Ranking nanobody variants against a DUF2845 protein

The site on this DUF2845 domain-containing protein from Xanthomonadaceae poses a mixed chemical problem. Nonpolar side chains on a helix and nearby strands lie among glutamines and charges of both signs, so a binder must cover greasy surface while accommodating polar groups that would otherwise bond to water.

Target sequence: MKNMLLGLGLALAIGSALAGETFRFDRGVVSVGDSVGALVQKAGRQPDRIVTLENSRGAAVGERWEYHLRDKQVNFTTKGGRITEIEEIR

Starting nanobody sequence: EVQLVESGGGLVQPGGSLTLSCAASGFTFSSSIYAWYRQAPGKKRELVAGIYGDSDTFYMDSVKGRFTISRDNAKNSVYLQMNSLRAEDTAVYYCATPALTREGGSRVYRWLWGQGTLVTVSS

Predicted complex (target, then binder):
Amino acid sequence: MKNMLLGLGLALAIGSALAGETFRFDRGVVSVGDSVGALVQKAGRQPDRIVTLENSRGAAVGERWEYHLRDKQVNFTTKGGRITEIEEIR
Amino acid sequence: EVQLVESGGGLVQPGGSLTLSCAASGFTFSSSIYAWYRQAPGKKRELVAGIYGDSDTFYMDSVKGRFTISRDNAKNSVYLQMNSLRAEDTAVYYCATPALTREGGSRVYRWLWGQGTLVTVSS
Repeated sequence: MKNMLLGLGLALAIGSALAGETFRFDRGVVSVGDSVGALVQKAGRQPDRIVTLENSRGAAVGERWEYHLRDKQVNFTTKGGRITEIEEIR
Repeated sequence: EVQLVESGGGLVQPGGSLTLSCAASGFTFSSSIYAWYRQAPGKKRELVAGIYGDSDTFYMDSVKGRFTISRDNAKNSVYLQMNSLRAEDTAVYYCATPALTREGGSRVYRWLWGQGTLVTVSS
């Protein structure tokens, strides 16, 4: 029982990010759930823009931290200082 | 609105210590993040350390264990305690925080920088 469940779970999970979406900078991998401090440390710099995300009433519900890279843009949605979403844009 | 003024730079011997200060003005000192950057001659500006909220600190590997960032909200100030200084720490040090800019009616934050304070580590 234990060996069968471990084997199946591990085999299905290998080859993808088990903790959710990730993005690799030269200094390391940033994952959903990481702090904004970890993001800045691994990016090695501040984002190029921070955009307040608002609900339909104009209240702030989060931020989008934008990194404008040489050949793409990567956006990190943050809430309460934690990354909730990672989006790459070409 | 928000202005950042660094102070505390100077000439110090290798192995010495120095405390940098960053005075923030305006009521937005409760900003979520402050960071210290440095720029050595002929190099790009690089992150040194930062603080998110009251106590969530982060450091680049080159300074970890030697530098300590802190903030004092009552004095609207952020500090960088630099110990065991080395020649490669020679740079202009900048304090930075996100500041509101209005782009197309949206609340957009770009990094506001102070003027910098020079730290020279030389024997």

All structures and effects described here come from computational prediction, and real binding may differ. Numbering is sequential along each chain, not by an antibody scheme, and CDR1, CDR2 and CDR3 are the nanobody's binding loops. Each step changes the best design so far and is compared with it. Residues belong to the binder unless marked as the target's.

Problem: Is predicted binding tighter or looser after Y109K in CDR3?

Solution: Far tighter, and the change is kept. The tyrosine rests against target I50 and shares a backbone hydrogen bond with it. Lysine preserves that bond and adds a salt bridge to target E63, while R107 gains packing against target E54. A long, positive side chain reaching a nearby acid plausibly explains the gain.

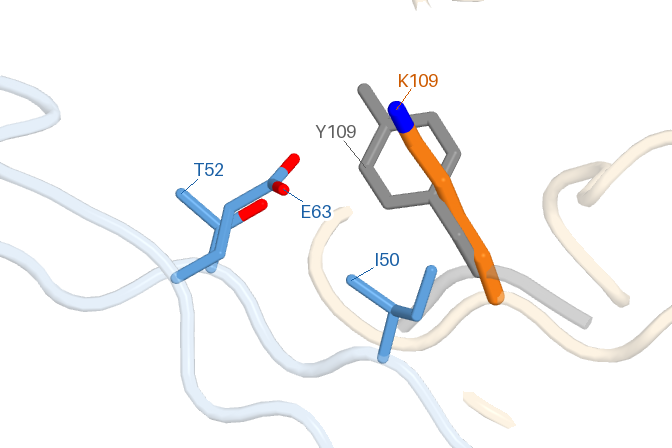
Y109K beside target I50, T52 and E63, with the old side chain gray, the new one orange and target residues blue. Throughout, dashed lines are the polar contacts of just the one model drawn; the text goes by what most predictions agree on, which may be fewer bonds.

Problem: Compared with the best design so far, does the version with L100S in CDR3 have improved predicted binding?

Solution: No, it is on a par, and leucine stays. Neither side chain touches the target consistently, which may be why trading a greasy group for a small polar one matters little.

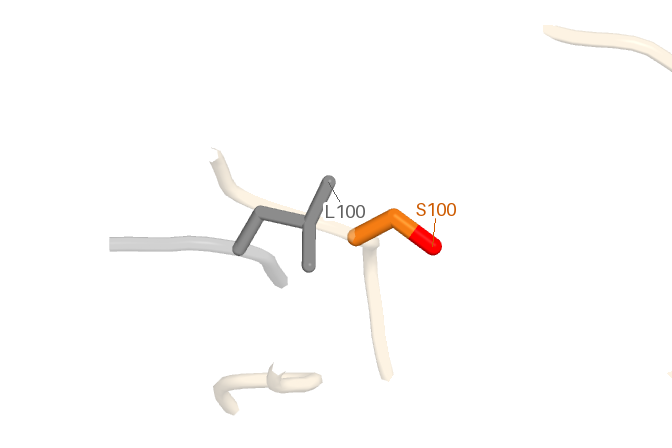
L100S, with no target residue near enough to draw.

Problem: Does K109V in CDR3 improve predicted binding?

Solution: No, it makes it far worse, so lysine stays. The variant cannot be placed reliably on the target. Valine cannot form the salt bridge to target E63, but neither can the starting tyrosine, so that alone does not explain the uncertain placement.

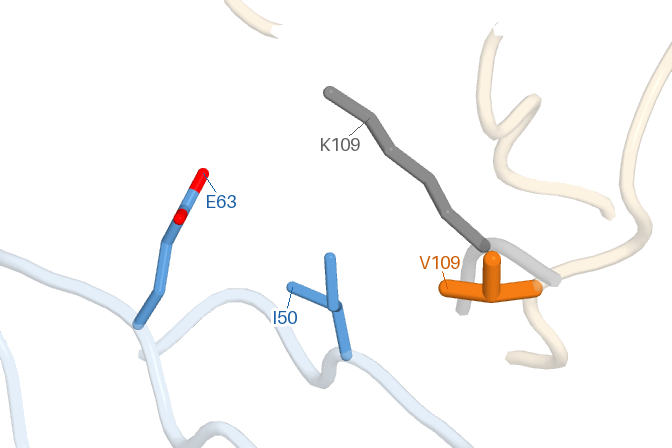
K109V with target I50 and E63.

Problem: Is it true that K109I would leave predicted binding unaffected?

Solution: No, it would drop, and the change is set aside. Isoleucine leans on target I50 but loses both the backbone bond to it and the salt bridge to target E63. R107 also loses its backbone bond to target T52 and its packing against target E54, suggesting that this branched side chain disturbs the loop's pairing with the target strand.

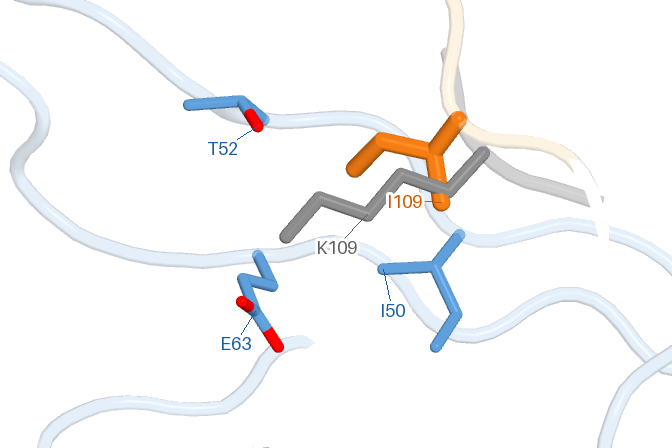
K109I with target I50, T52 and E63.

Problem: Should we expect tighter or looser binding after D56T in CDR2?

Solution: Far looser in the prediction, so aspartate stays. The variant has no dependable binding arrangement. Since the aspartate only grazes target S35, its contacts do not explain so large a loss.

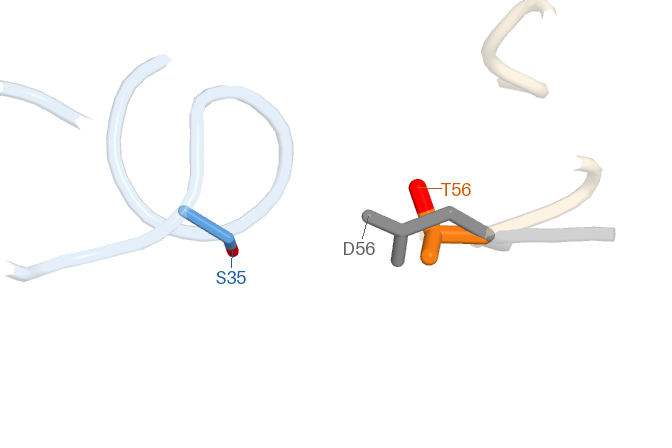
D56T near target S35, with the variant laid onto the earlier design's pose.

Problem: Against the best design so far, has modelled binding improved with P98L+K109Y in CDR3?

Solution: No, it has declined sharply, and neither change is kept. Beforehand, P98 sits against target I50 and K109 pairs with target E63; afterwards, the complex is too uncertain to read. The pair removes both proline's backbone constraint and lysine's charge. Tyrosine at 109 already ranks far below lysine, so the effect of P98L is unknown.

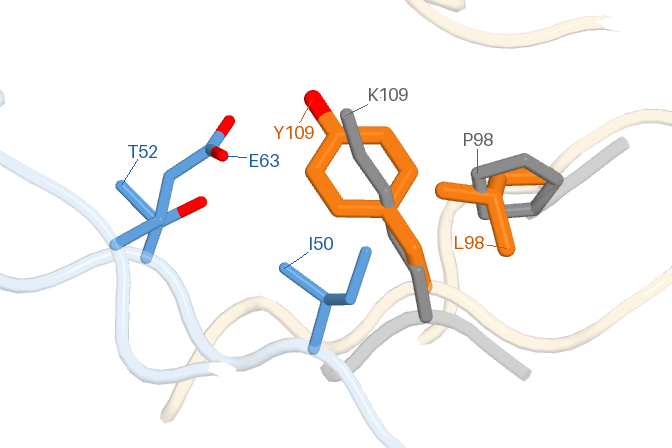
P98L+K109Y with target I50, T52 and E63.

Problem: Does R107W in CDR3 improve computed binding?

Solution: No, it makes it worse, and arginine stays. Tryptophan holds the backbone bond to target T52 but gives up arginine's packing against target T52 and E54. A flexible, positive side chain probably suits this polar, acidic spot better than a rigid ring system.

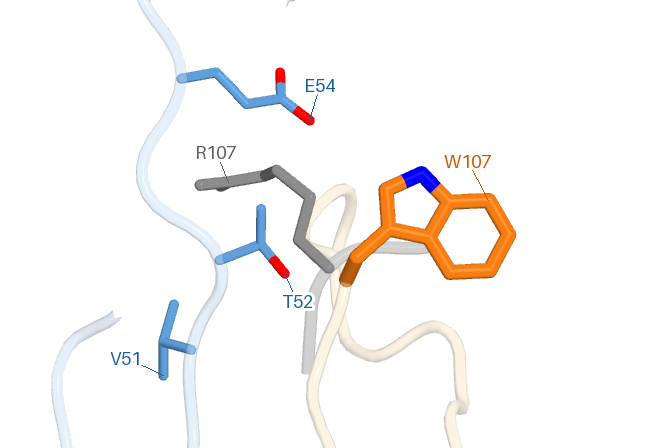
R107W with target V51, T52 and E54.

Problem: Would K109W in CDR3 leave expected binding unaffected?

Solution: No, it would fall, so lysine remains. Tryptophan keeps the backbone bond to target I50, lies against that residue and hydrogen-bonds to target T52, while R107 gains a bond to the backbone of target G58. These additions apparently do not make up for losing lysine's charge and its salt bridge to target E63.

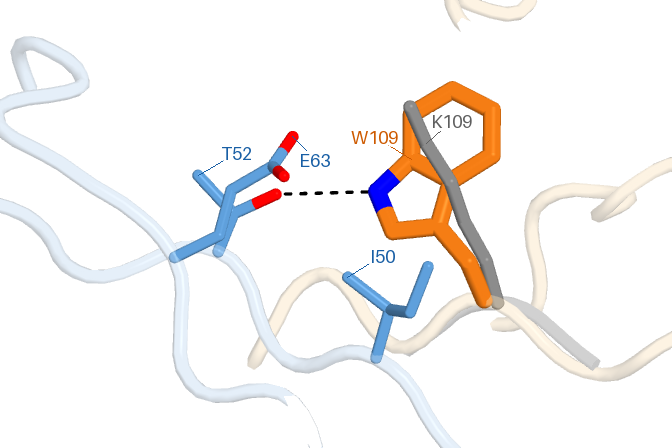
K109W with target I50, T52 and E63.

Problem: Is modelled binding tighter or looser after Y52M+R110W, in CDR2 and CDR3?

Solution: Far looser, and both changes are dropped. Y52 covers target V36 and G81 and hydrogen-bonds to the latter's backbone, while R110 lies against target R49 despite their shared charge. The variant yields no trustworthy complex, and this step cannot divide the loss between the two changes.

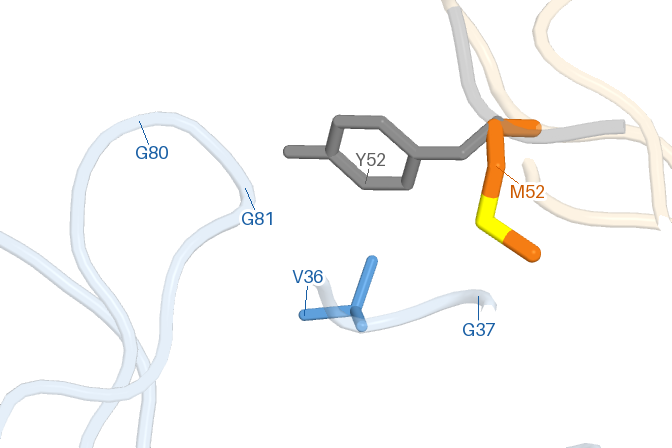
Y52M with target V36, G37, G80 and G81.

Problem: Relative to the best design so far, does the Y52N version show improved predicted binding?

Solution: No, it has declined greatly, and tyrosine stays. No reliable placement emerges. Asparagine can form hydrogen bonds, but is probably too short and polar to replace a ring that spans target V36 and G81.

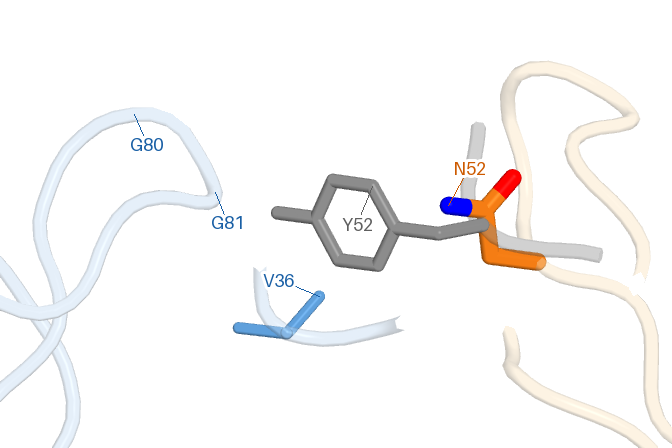
Y52N with target V36, G80 and G81.

Problem: Does W111E in CDR3 improve predicted binding?

Solution: Yes, by a large margin, and it is carried forward. Tryptophan lies against target Q46 and P47 and bonds to the backbone of target P47, whereas glutamate merely brushes target Q46. K109 also loses its salt bridge to target E63, and W113 its contact with target Q46. These losses do not explain the gain. Less bulk, or a negative charge in the region of target R45 and R49, might help, but both ideas are conjecture.

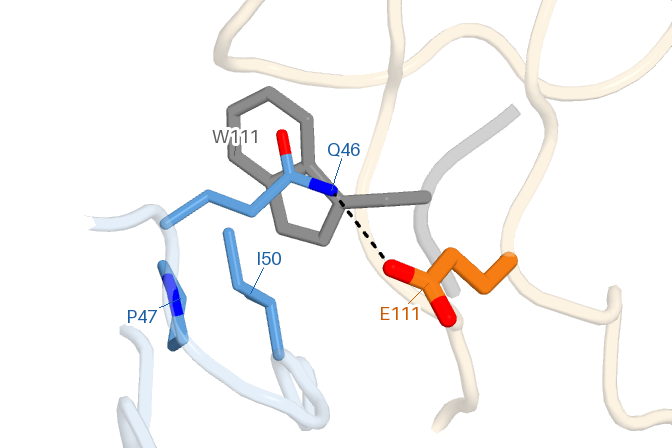
W111E with target Q46, P47 and I50.

Problem: Is it true that Y52M alone, in CDR2, would leave computed binding unaffected?

Solution: No, it would drop, so tyrosine remains. The ring now touches target V36, W65 and G81 and bonds to the backbone of that glycine. Methionine reaches only target V36 and G37, and I33 loses touch with target W65. Although E103 gains a salt bridge to target R49 and V108 meets target V51, these seem not to replace the ring and its hydroxyl.

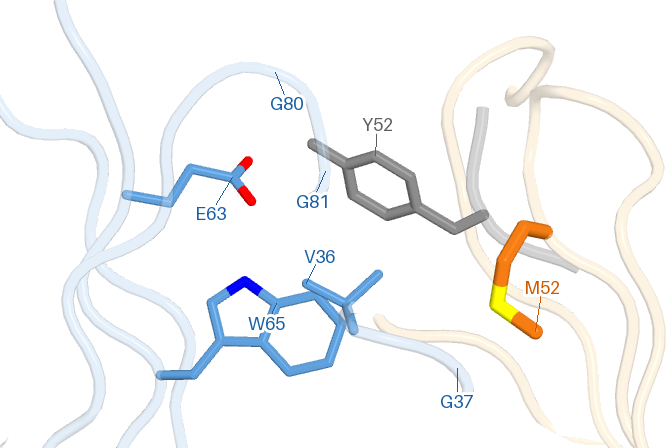
Y52M with target V36, G37, W65 and G81 among the residues drawn.

Problem: Is expected binding tighter or looser after I33L+L100S, in CDR1 and CDR3?

Solution: Tighter, and both changes are kept. Leucine at 33 retains isoleucine's contacts with target V40 and W65 and adds target Q46, while serine at 100 gives up a faint touch on target I50. D56 gains hydrogen bonds to target S35 and the backbone of target G37, and the A96 backbone bonds to target Q46. Y37 loses a bond to target Q46, and M60 its contact with target Q41. Since L100S alone is neutral in an earlier design, the different branching at 33 is the likelier cause, though I33L is not tested alone.

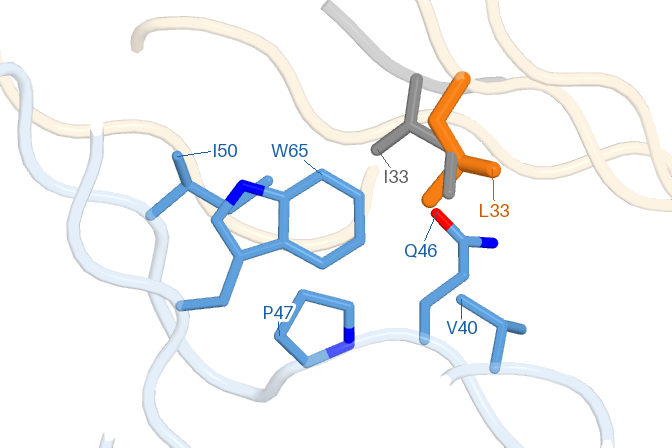
I33L with target V40, Q46, P47, I50 and W65.

Problem: Compared with the best design so far, has predicted binding improved with R110F in CDR3?

Solution: No, it is about level, and arginine stays. Phenylalanine removes the like-charge pairing with target R49, but also the packing there. The binder shifts: S32 and Y52 gain hydrogen bonds to target E63, while L33 leaves target V40 and D56 loses its bond to target S35. Gains and losses may simply cancel.

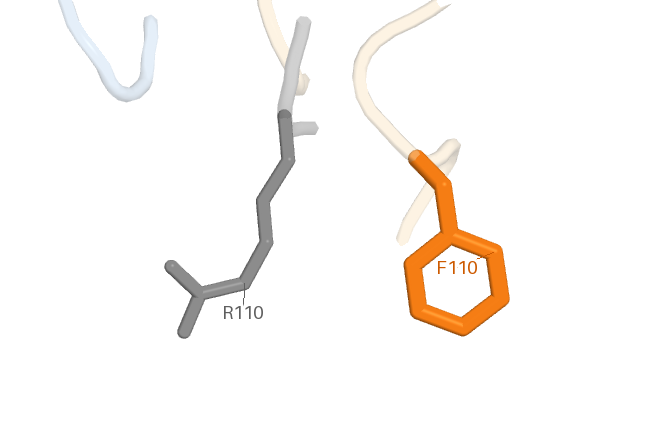
R110F, with the old binder laid onto the new pose and no target residue near enough to draw.

Problem: Does S106A in CDR3 improve modelled binding?

Solution: No, it is roughly neutral, and serine stays. Neither residue makes lasting contact with the target, so the hydroxyl appears dispensable. A35 and A96 lose their contacts with target Q46 and R107 its salt bridge to target E54, while M60 regains target Q41, with little net effect.

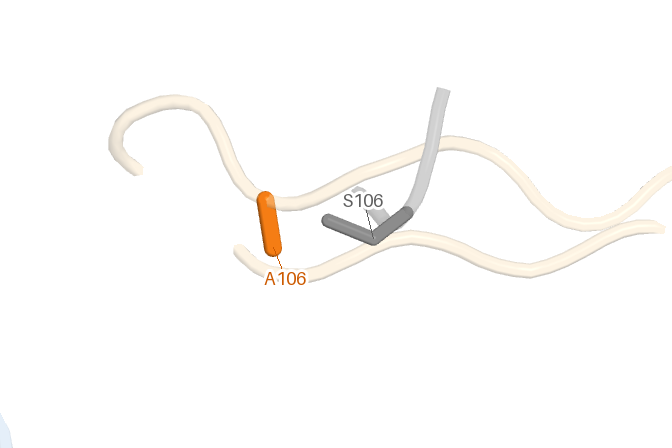
S106A, with the old binder laid onto the new pose and no target residue within drawing range.

Problem: Would Y52R in CDR2 leave predicted binding unaffected?

Solution: No, it would drop steeply, and tyrosine stays. Tyrosine nestles against target V36, W65 and G81, whereas the arginine variant finds no convincing fit. A charged group is probably costly to bury in this largely nonpolar patch, and like methionine and asparagine, arginine lacks the aromatic ring.

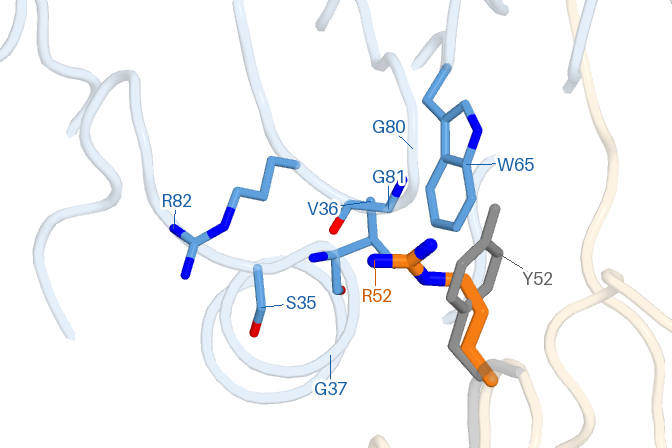
Y52R laid onto the earlier design's pose, with target residues including V36, W65, G81 and R82.

Problem: Is computed binding tighter or looser after D56L+R107K, in CDR2 and CDR3?

Solution: Neither, really, so the pair is not kept. Leucine trades aspartate's hydrogen bonds to target S35 and G37 for nonpolar contact with target V36. Lysine loses arginine's hold on target T52 and E54. The binder shifts, bringing S32 to target E63 and L33 to target I50, which may compensate. Neither change can be called neutral on its own.

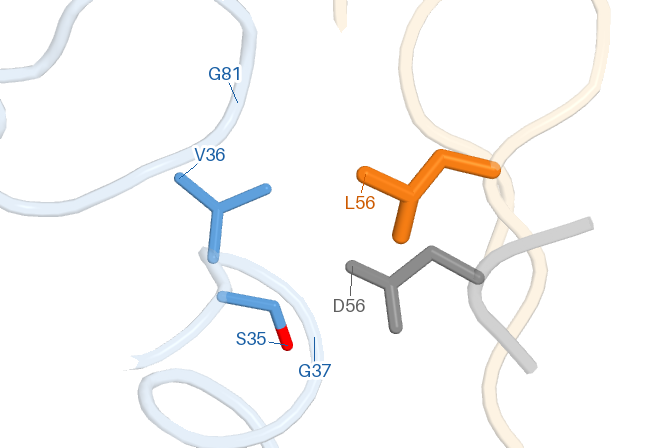
D56L with target S35, V36, G37 and G81.

The best design overall carries I33L+L100S+Y109K+W111E. It is predicted to bind far better than the start, and its interface is modelled with confidence.

Final sequence: EVQLVESGGGLVQPGGSLTLSCAASGFTFSSSLYAWYRQAPGKKRELVAGIYGDSDTFYMDSVKGRFTISRDNAKNSVYLQMNSLRAEDTAVYYCATPASTREGGSRVKRELWGQGTLVTVSS

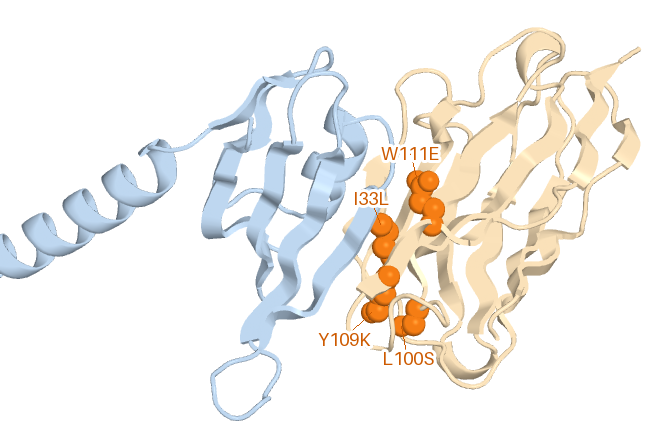
The whole final complex, with the target pale blue, the binder pale orange and side chains that differ from the start as orange spheres.

The predictions favor a binder that covers target V36, V40 and W65 with nonpolar and aromatic side chains, here L33, L47, Y52 and F58. Tyrosine at 52 outranks every replacement tried. Around this core, framework Y37 and the A96 backbone hydrogen-bond to target Q46, P98 rests on target Q46 and I50, and D56 bonds to target S35 and G37.

Along the target strand, they favor backbone pairing from positions 107 and 109 to target T52 and I50, with long, positive side chains: arginine at 107 and lysine at 109, although the lysine's salt bridge is absent from the final complex. At 111 they strongly prefer glutamate to tryptophan, while positions 100, 106 and 110 tolerate the single changes tried. They argue against removing the ring at 52, threonine at 56, tryptophan at 107, and branched or aromatic residues at 109. On this target, a bulkier side chain that touches more surface does not reliably give tighter predicted binding.